The target is a bacterial dienelactone hydrolase domain-containing protein.

Target sequence: MRIMLPSGTEAEIAEPSDSDDASTMGLVITPDIFGLRPLFDDMVARLSSVWSMTVIAVEPFPGLDLGSDVEPRMAAMSGLDDATHLRDLEEAADATGCDRVGLLGFCMGGMYCFKSARSDRFARIASFYGMIRLPDAWKGPGQGEPLEHLAAGHPDRVLAIIGGLDPYTPPDDVVTLEAAGVNVVQYPDAEHGFAHAPERPAHRPEDAADAFRRAHTWLTT

Starting minibinder sequence: GSSFASEEDKEEFKKFYEKLMKKLKENPKEAKKDAMKFGLKMLRKNRKYRKELRKVYKKLVKDLKKGDDLEDIIKDFLKDLEKVVEKMLKDDD

Predicted complex (target, then binder):
Amino acid sequence: MRIMLPSGTEAEIAEPSDSDDASTMGLVITPDIFGLRPLFDDMVARLSSVWSMTVIAVEPFPGLDLGSDVEPRMAAMSGLDDATHLRDLEEAADATGCDRVGLLGFCMGGMYCFKSARSDRFARIASFYGMIRLPDAWKGPGQGEPLEHLAAGHPDRVLAIIGGLDPYTPPDDVVTLEAAGVNVVQYPDAEHGFAHAPERPAHRPEDAADAFRRAHTWLTT
Amino acid sequence: GSSFASEEDKEEFKKFYEKLMKKLKENPKEAKKDAMKFGLKMLRKNRKYRKELRKVYKKLVKDLKKGDDLEDIIKDFLKDLEKVVEKMLKDDD
């Protein structure tokens, strides 16, 4: 179900069945660079049902009509502001109505998972193939380094799920991420984007299923 | 804790109502944000009534997108929210 946050940002929310008791936790999803679309609408509904959570995914480009192509979205990244997106993720956490809330993110959203470790709001965070260092093309006055946000926050709350063949997470960056106190799980044969987008050539069904089971365990313990 | 603090919620609602109606005259844009934030605060505080409070929030958002008279939208939101608060008081007995 589409809702609007107090900021005016759009989000997609789903709630679990009423048959379960009031022990529900919340889950905020920060999407990849393509933002809210049927893929995340389906993920929100599926995870809400299967994980028995109130799940909400947040539009990362509020107020912008960037279409479905990656190039306008890549070009928009340098103009984004970390404080704005973190505020939206916290408003989405409140929209779940839950005290305990986790954070889950993919690619660009995985990078924002690292940045969101600065916040006290998220009990646990699962980052799928998040950029560990800000890409040069995304540098801008509102874009900070993920490692700086981690150092100022709660790196121990973060699980990073990383493909061993992912050029956006080179081995030296992964070593630095572990040294910062982030929990890392690697899939040695996986490329970038291997788990959340079945249409992508990089998709690896068995690794994806295992990674989601690990993320679920992490977020619920 | 087995029940919400329904009398505390009623008093908080009354204080919010008065502050919001005053702010609506002085700063309508900020009053709009304050109404939405209060709706989410009520959602977080009152898990038993989460479905009812989410309906109230969804209607507020829908009415705000239509661009109707903001004063009427805010009054409708407060009336709907008051009904949920009254249900909390009945259930707390």

However plausible they look, the structures and binding effects we discuss are computed predictions, not measurements.

## Step 1: Arg50

We begin by mutating binder Arg50 to Glu, in helix 3, and the design ranks far lower. The arginine forms a salt bridge with target Glu15, whereas the variant has no reliable pose. Reversing the charge probably turns attraction into repulsion.

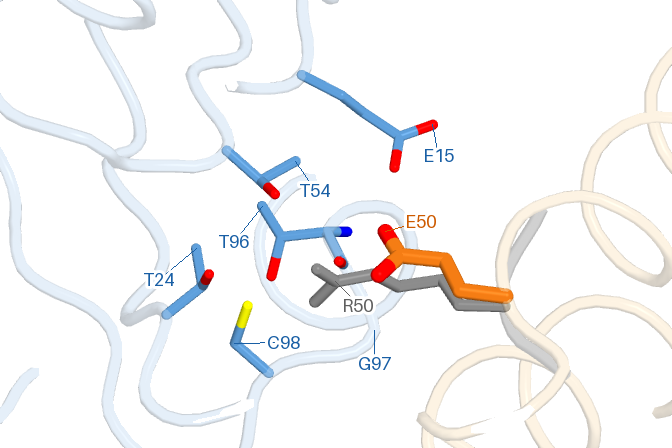
Arg50 to Glu overlaid on the parent pose, with the old side chain gray, the new one orange, and target residues including Glu15 and Gly97 blue. Here and below, any dashes link polar atoms that lie close in one sampled model; the text counts only contacts that most of the models share.

## Step 2: Leu43

In the binder's helix 2, Leu43 to Tyr also ranks far lower. The leucine only grazes target Ala95 and Gly97. Perhaps an aromatic ring cannot fit there, but the variant's placement is too uncertain to tell.

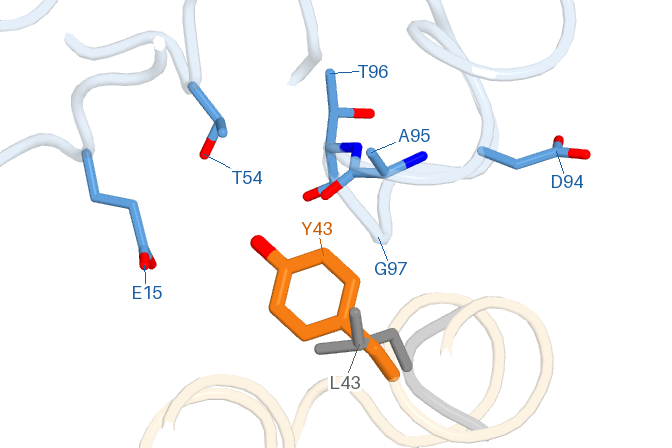
Leu43 to Tyr on the parent pose, near target Asp94, Ala95 and Gly97.

## Step 3: Leu43

Now we go smaller, Leu43 to Ala, and again the design ranks far lower, with no dependable pose. Since both directions lose, leucine may fill this space better than its light contacts suggest.

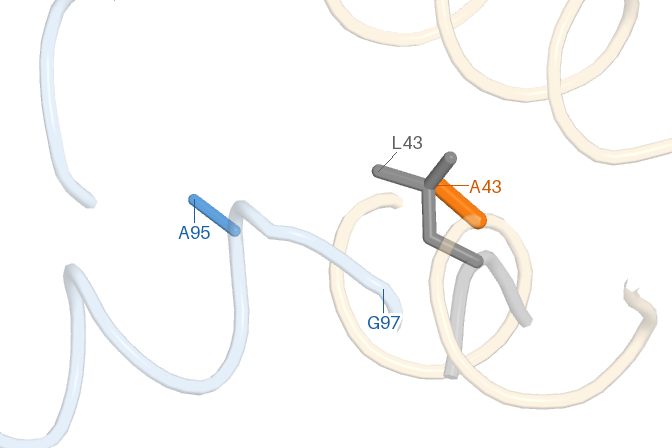
Leu43 to Ala on the parent pose, beside target Ala95 and Gly97.

## Step 4: Met36 and Arg44

Two helix 2 mutations, Met36 to Gly and Arg44 to Lys, together rank far lower. In the parent sequence, our best so far, Met36 rests against target Met4 and Pro6, while Arg44 forms salt bridges with target Asp94 and Asp99. The variant cannot be placed reliably. Glycine removes a hydrophobic side chain and can loosen a helix, and lysine has less reach than arginine, so either could be responsible.

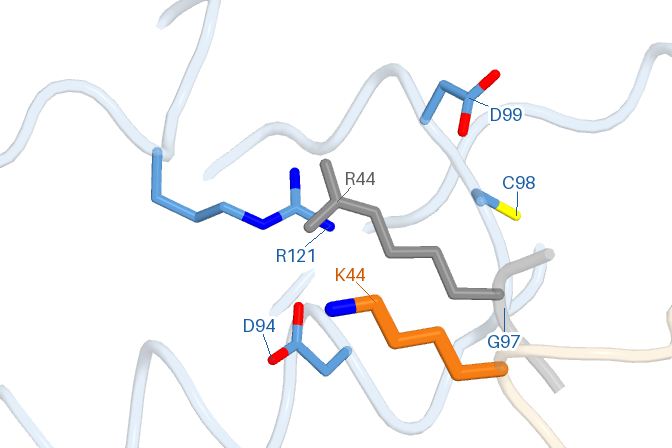
Arg44 to Lys, with target Asp94, Asp99 and Arg121.

## Step 5: Arg47

Arg47 to Pro, in the binder loop between helices 2 and 3, ranks higher and joins the parent sequence. Proline gives up arginine's hydrogen bonds to the backbone of target Ala22 and Thr24 but stays against Ala22, and binder Leu40 gains contact with target Asp94. A stiffer loop may help position the helices.

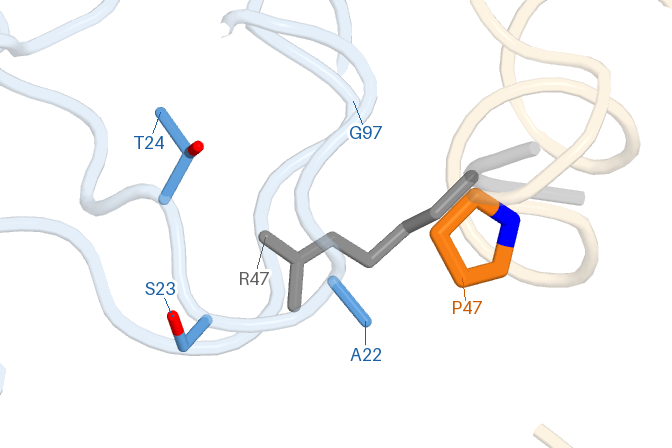
Arg47 to Pro, beside target Ala22, Ser23 and Thr24.

## Step 6: Met36 and Arg50

Combining Met36 to Gly with Arg50 to Lys gives a design that ranks far lower. In the new parent, Arg50 hydrogen-bonds to the backbone of target Ser19, Asp21 and Gly97, a network lysine would struggle to reproduce. No trustworthy pose emerges, and losing the methionine could matter just as much.

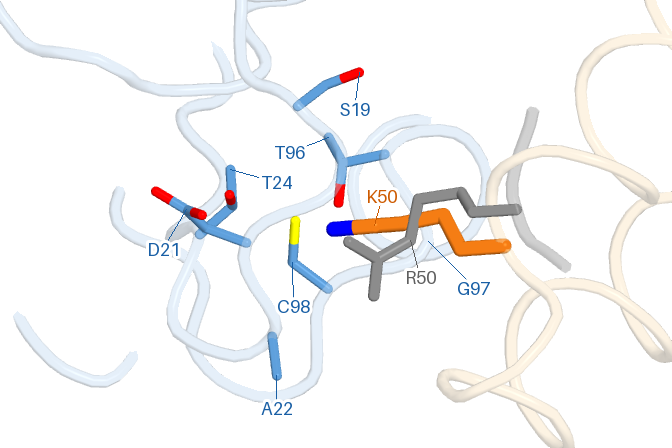
Arg50 to Lys, among target Ser19, Asp21 and Gly97.

## Step 7: Met36 and Arg44

Met36 to Gly and Arg44 to Lys return, now with Pro47 present, and still rank far lower. The same packing and salt bridges are at stake as in step 4, and the complex is again uncertain. The new loop does not rescue this pair.

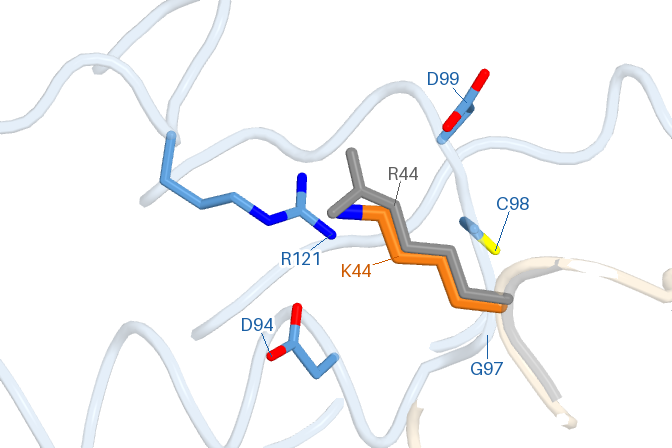
Arg44 to Lys on the parent pose, near target Asp94, Asp99 and Arg121.

## Step 8: Lys65

With Lys65 to Met, in helix 3, the binder ranks lower. Lysine brushes target Met4 and Glu10; methionine keeps only the faint Met4 contact, and binder Leu40 loses its contact with target Asp94. We seem to surrender a favorable charge for little packing in return.

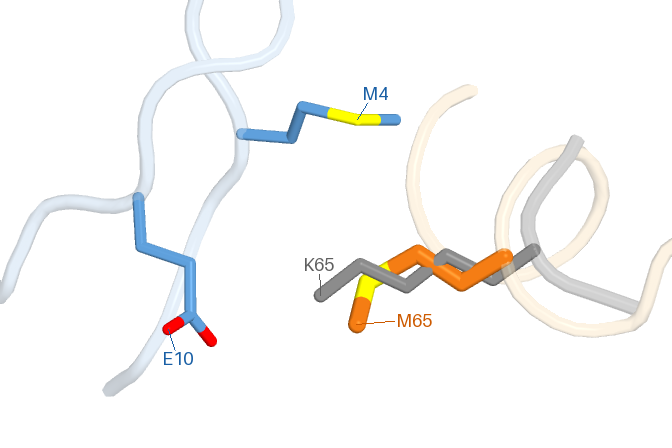
Lys65 to Met, with target Met4 and Glu10.

## Step 9: Arg54

Next comes Arg54 to Met, also in helix 3, which ranks far lower. The arginine lies against target Glu15, forms a salt bridge with it, and hydrogen-bonds to the backbone of target Ala95 and Thr96. Methionine cannot replace those polar bonds, which may explain why no clear pose emerges in this background.

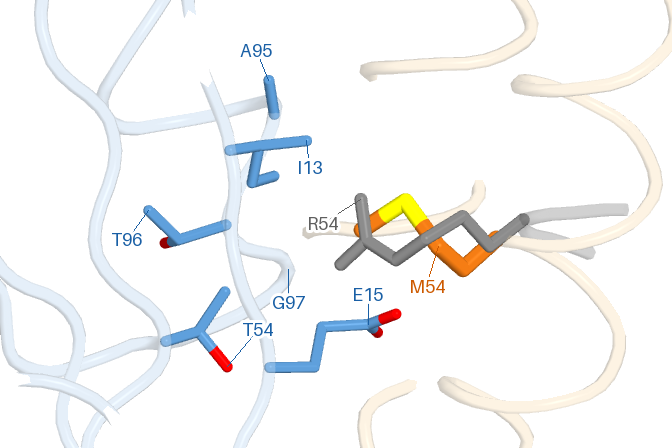
Arg54 to Met, near target Glu15, Ala95 and Thr96.

## Step 10: Lys37 and Lys65

We pair Lys37 to Arg, in helix 2, with Lys65 to Met, and the design ranks higher. Both enter the parent sequence. Arg37 keeps lysine's contact with target Pro6 and adds packing and a salt bridge with target Glu91, despite the target's positive Arg87 nearby. Met65 now settles against target Ile3 and Met4.

Other contacts shift too: binder Leu40 reaches target Glu91, while binder Tyr57 loses its hydrogen bond to the target's Met4 backbone. Because Met65 alone ranks lower, Arg37 appears to make the difference, though perhaps only with this partner.

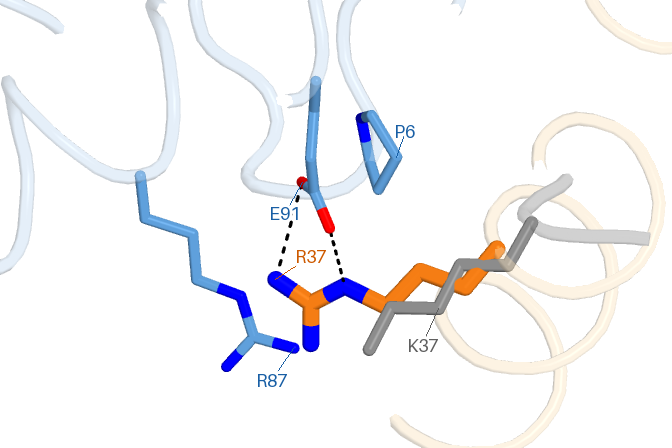
Lys37 to Arg, with target Pro6, Arg87 and Glu91.

## Step 11: Arg37 and Arg54

Reverting Arg37 to Lys while mutating Arg54 to Met ranks far lower and leaves the pose unresolved. In this parent, Arg54 pairs with target Glu15 and Asp20 and hydrogen-bonds to target Ser19 and Thr96. The mutations remove that network and put the Glu91 salt bridge at risk, so this step cannot separate their costs.

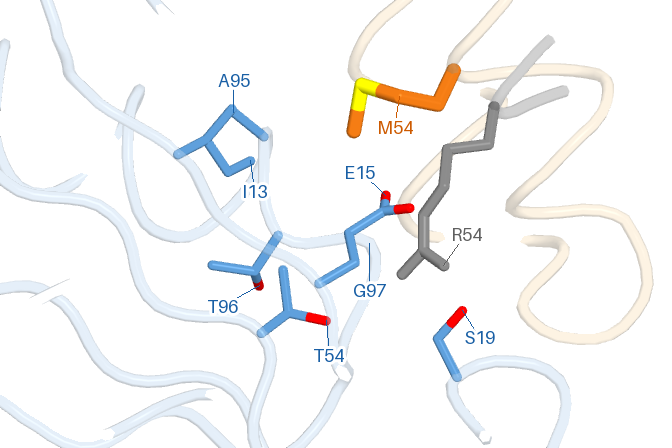
Arg54 to Met, beside target Glu15, Ser19 and Thr96.

## Step 12: Lys51 and Leu64

Two conservative helix 3 mutations, Lys51 to Arg and Leu64 to Val, rank lower together. Arg51 turns a packing contact with target Asp20 into a salt bridge, and valine, like leucine, just skims target Met4. These contacts do not explain the drop.

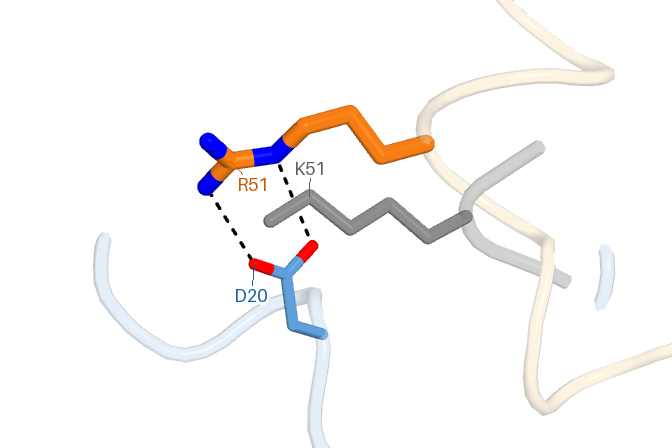
Lys51 to Arg, next to target Asp20.

## Step 13: Arg54

Here Arg54 to Met comes alone, and the binder ranks far lower, again without a credible pose. Even with Arg37 retained, giving up the bridges to target Glu15 and Asp20 and the neighboring hydrogen bonds appears costly when nothing compensates.

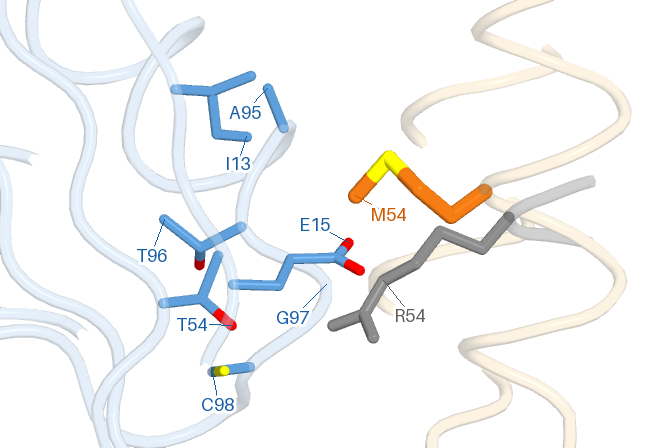
Arg54 to Met, with target Ile13, Glu15 and Thr96.

## Step 14: Arg54 and Val61

When Arg54 to Met comes with Val61 to Thr, two turns along helix 3, the design ranks higher and becomes the parent sequence. Met54 trades arginine's polar network for packing against target Ile13 and Thr96. Thr61 keeps valine's contact with target Ile3, adds one with target Met4, and hydrogen-bonds to that residue's backbone.

Binder Tyr57 regains its own bond to that backbone, and binder Lys51 forms a salt bridge with target Asp20, although Arg37 loses its packing against target Glu91. Only Thr61 separates this step from the previous one. Threonine adds a hydroxyl to a valine-like shape, plausibly anchoring the helix so that Met54 can be accommodated.

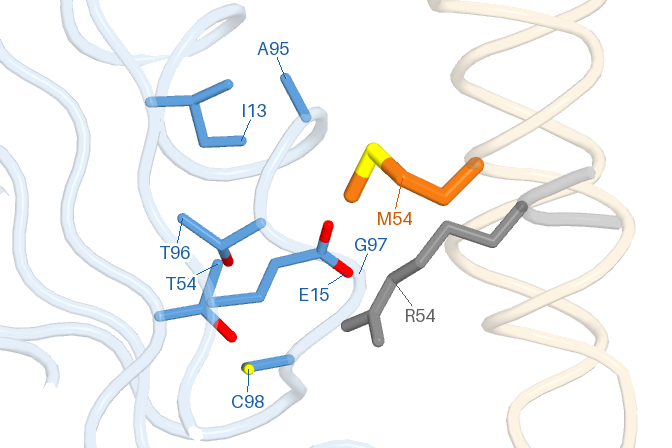
Arg54 to Met, among target Ile13, Ala95 and Thr96.

## Step 15: Tyr57 and Lys58

With Tyr57 to Phe and Lys58 to Arg, both in helix 3, the binder ranks far lower. Phenylalanine touches target Ala95 but lacks the hydroxyl for the Met4 backbone bond. Arg58 preserves lysine's contact with target Met1 and salt bridge with target Glu15. Elsewhere, binder Leu43 and Met54 lose their packing against target Gly97 and Ile13, respectively. The missing hydroxyl is the likelier cause, but neither mutation is tested alone.

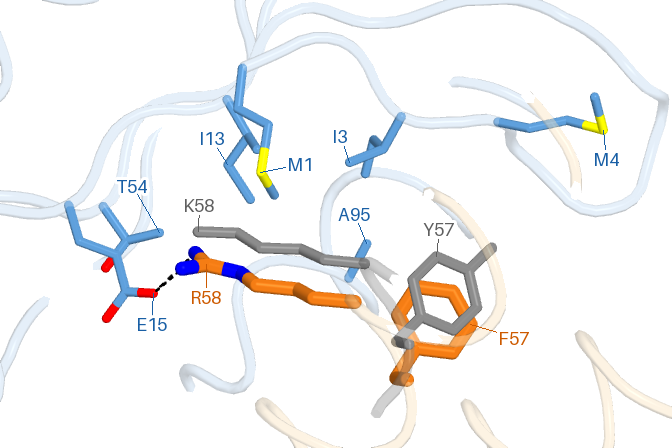
Tyr57 to Phe and Lys58 to Arg, with target Met1, Met4, Glu15 and Ala95.

## What the predictions favor

The best design is that of step 14, which ranks far higher than the start and has a confidently predicted interface. It carries Lys37 to Arg, Arg47 to Pro, Arg54 to Met, Val61 to Thr and Lys65 to Met.

Final sequence: GSSFASEEDKEEFKKFYEKLMKKLKENPKEAKKDAMRFGLKMLRKNPKYRKELMKVYKKLTKDLMKGDDLEDIIKDFLKDLEKVVEKMLKDDD

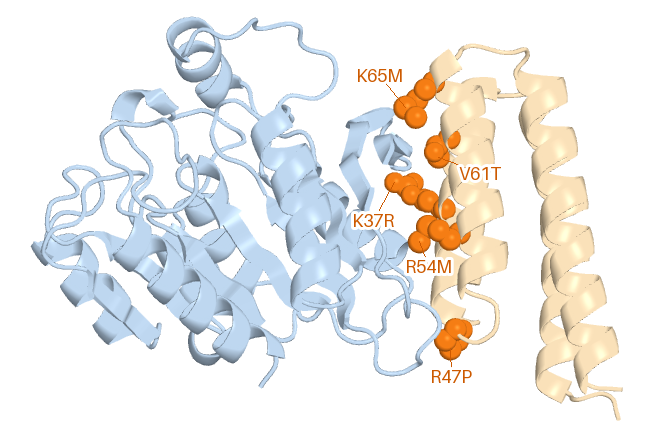
The final complex, with the target pale blue, the binder pale orange and the mutated side chains as orange spheres.

The predictions favor hydrophobic cover over the target's first strand and Pro6, supplied by binder Met36, Leu40, Leu64 and Met65, with hydroxyls at binder positions 57 and 61 bonding to the target's Met4 backbone. Around this patch they favor positive side chains: binder Arg37, Arg44, Lys51 and Lys58 meet target Glu91, Asp94, Asp20 and Glu15, respectively. They also favor arginine at binder position 50 to hold the target's loop backbone, leucine at 43 and proline at 47.

In the binder, they argue against a negative charge at 50, a much larger or smaller residue at 43, and methionine at 54 without threonine at 61. Glycine at 36 and phenylalanine at 57 also look unfavorable, though we see each only alongside another mutation.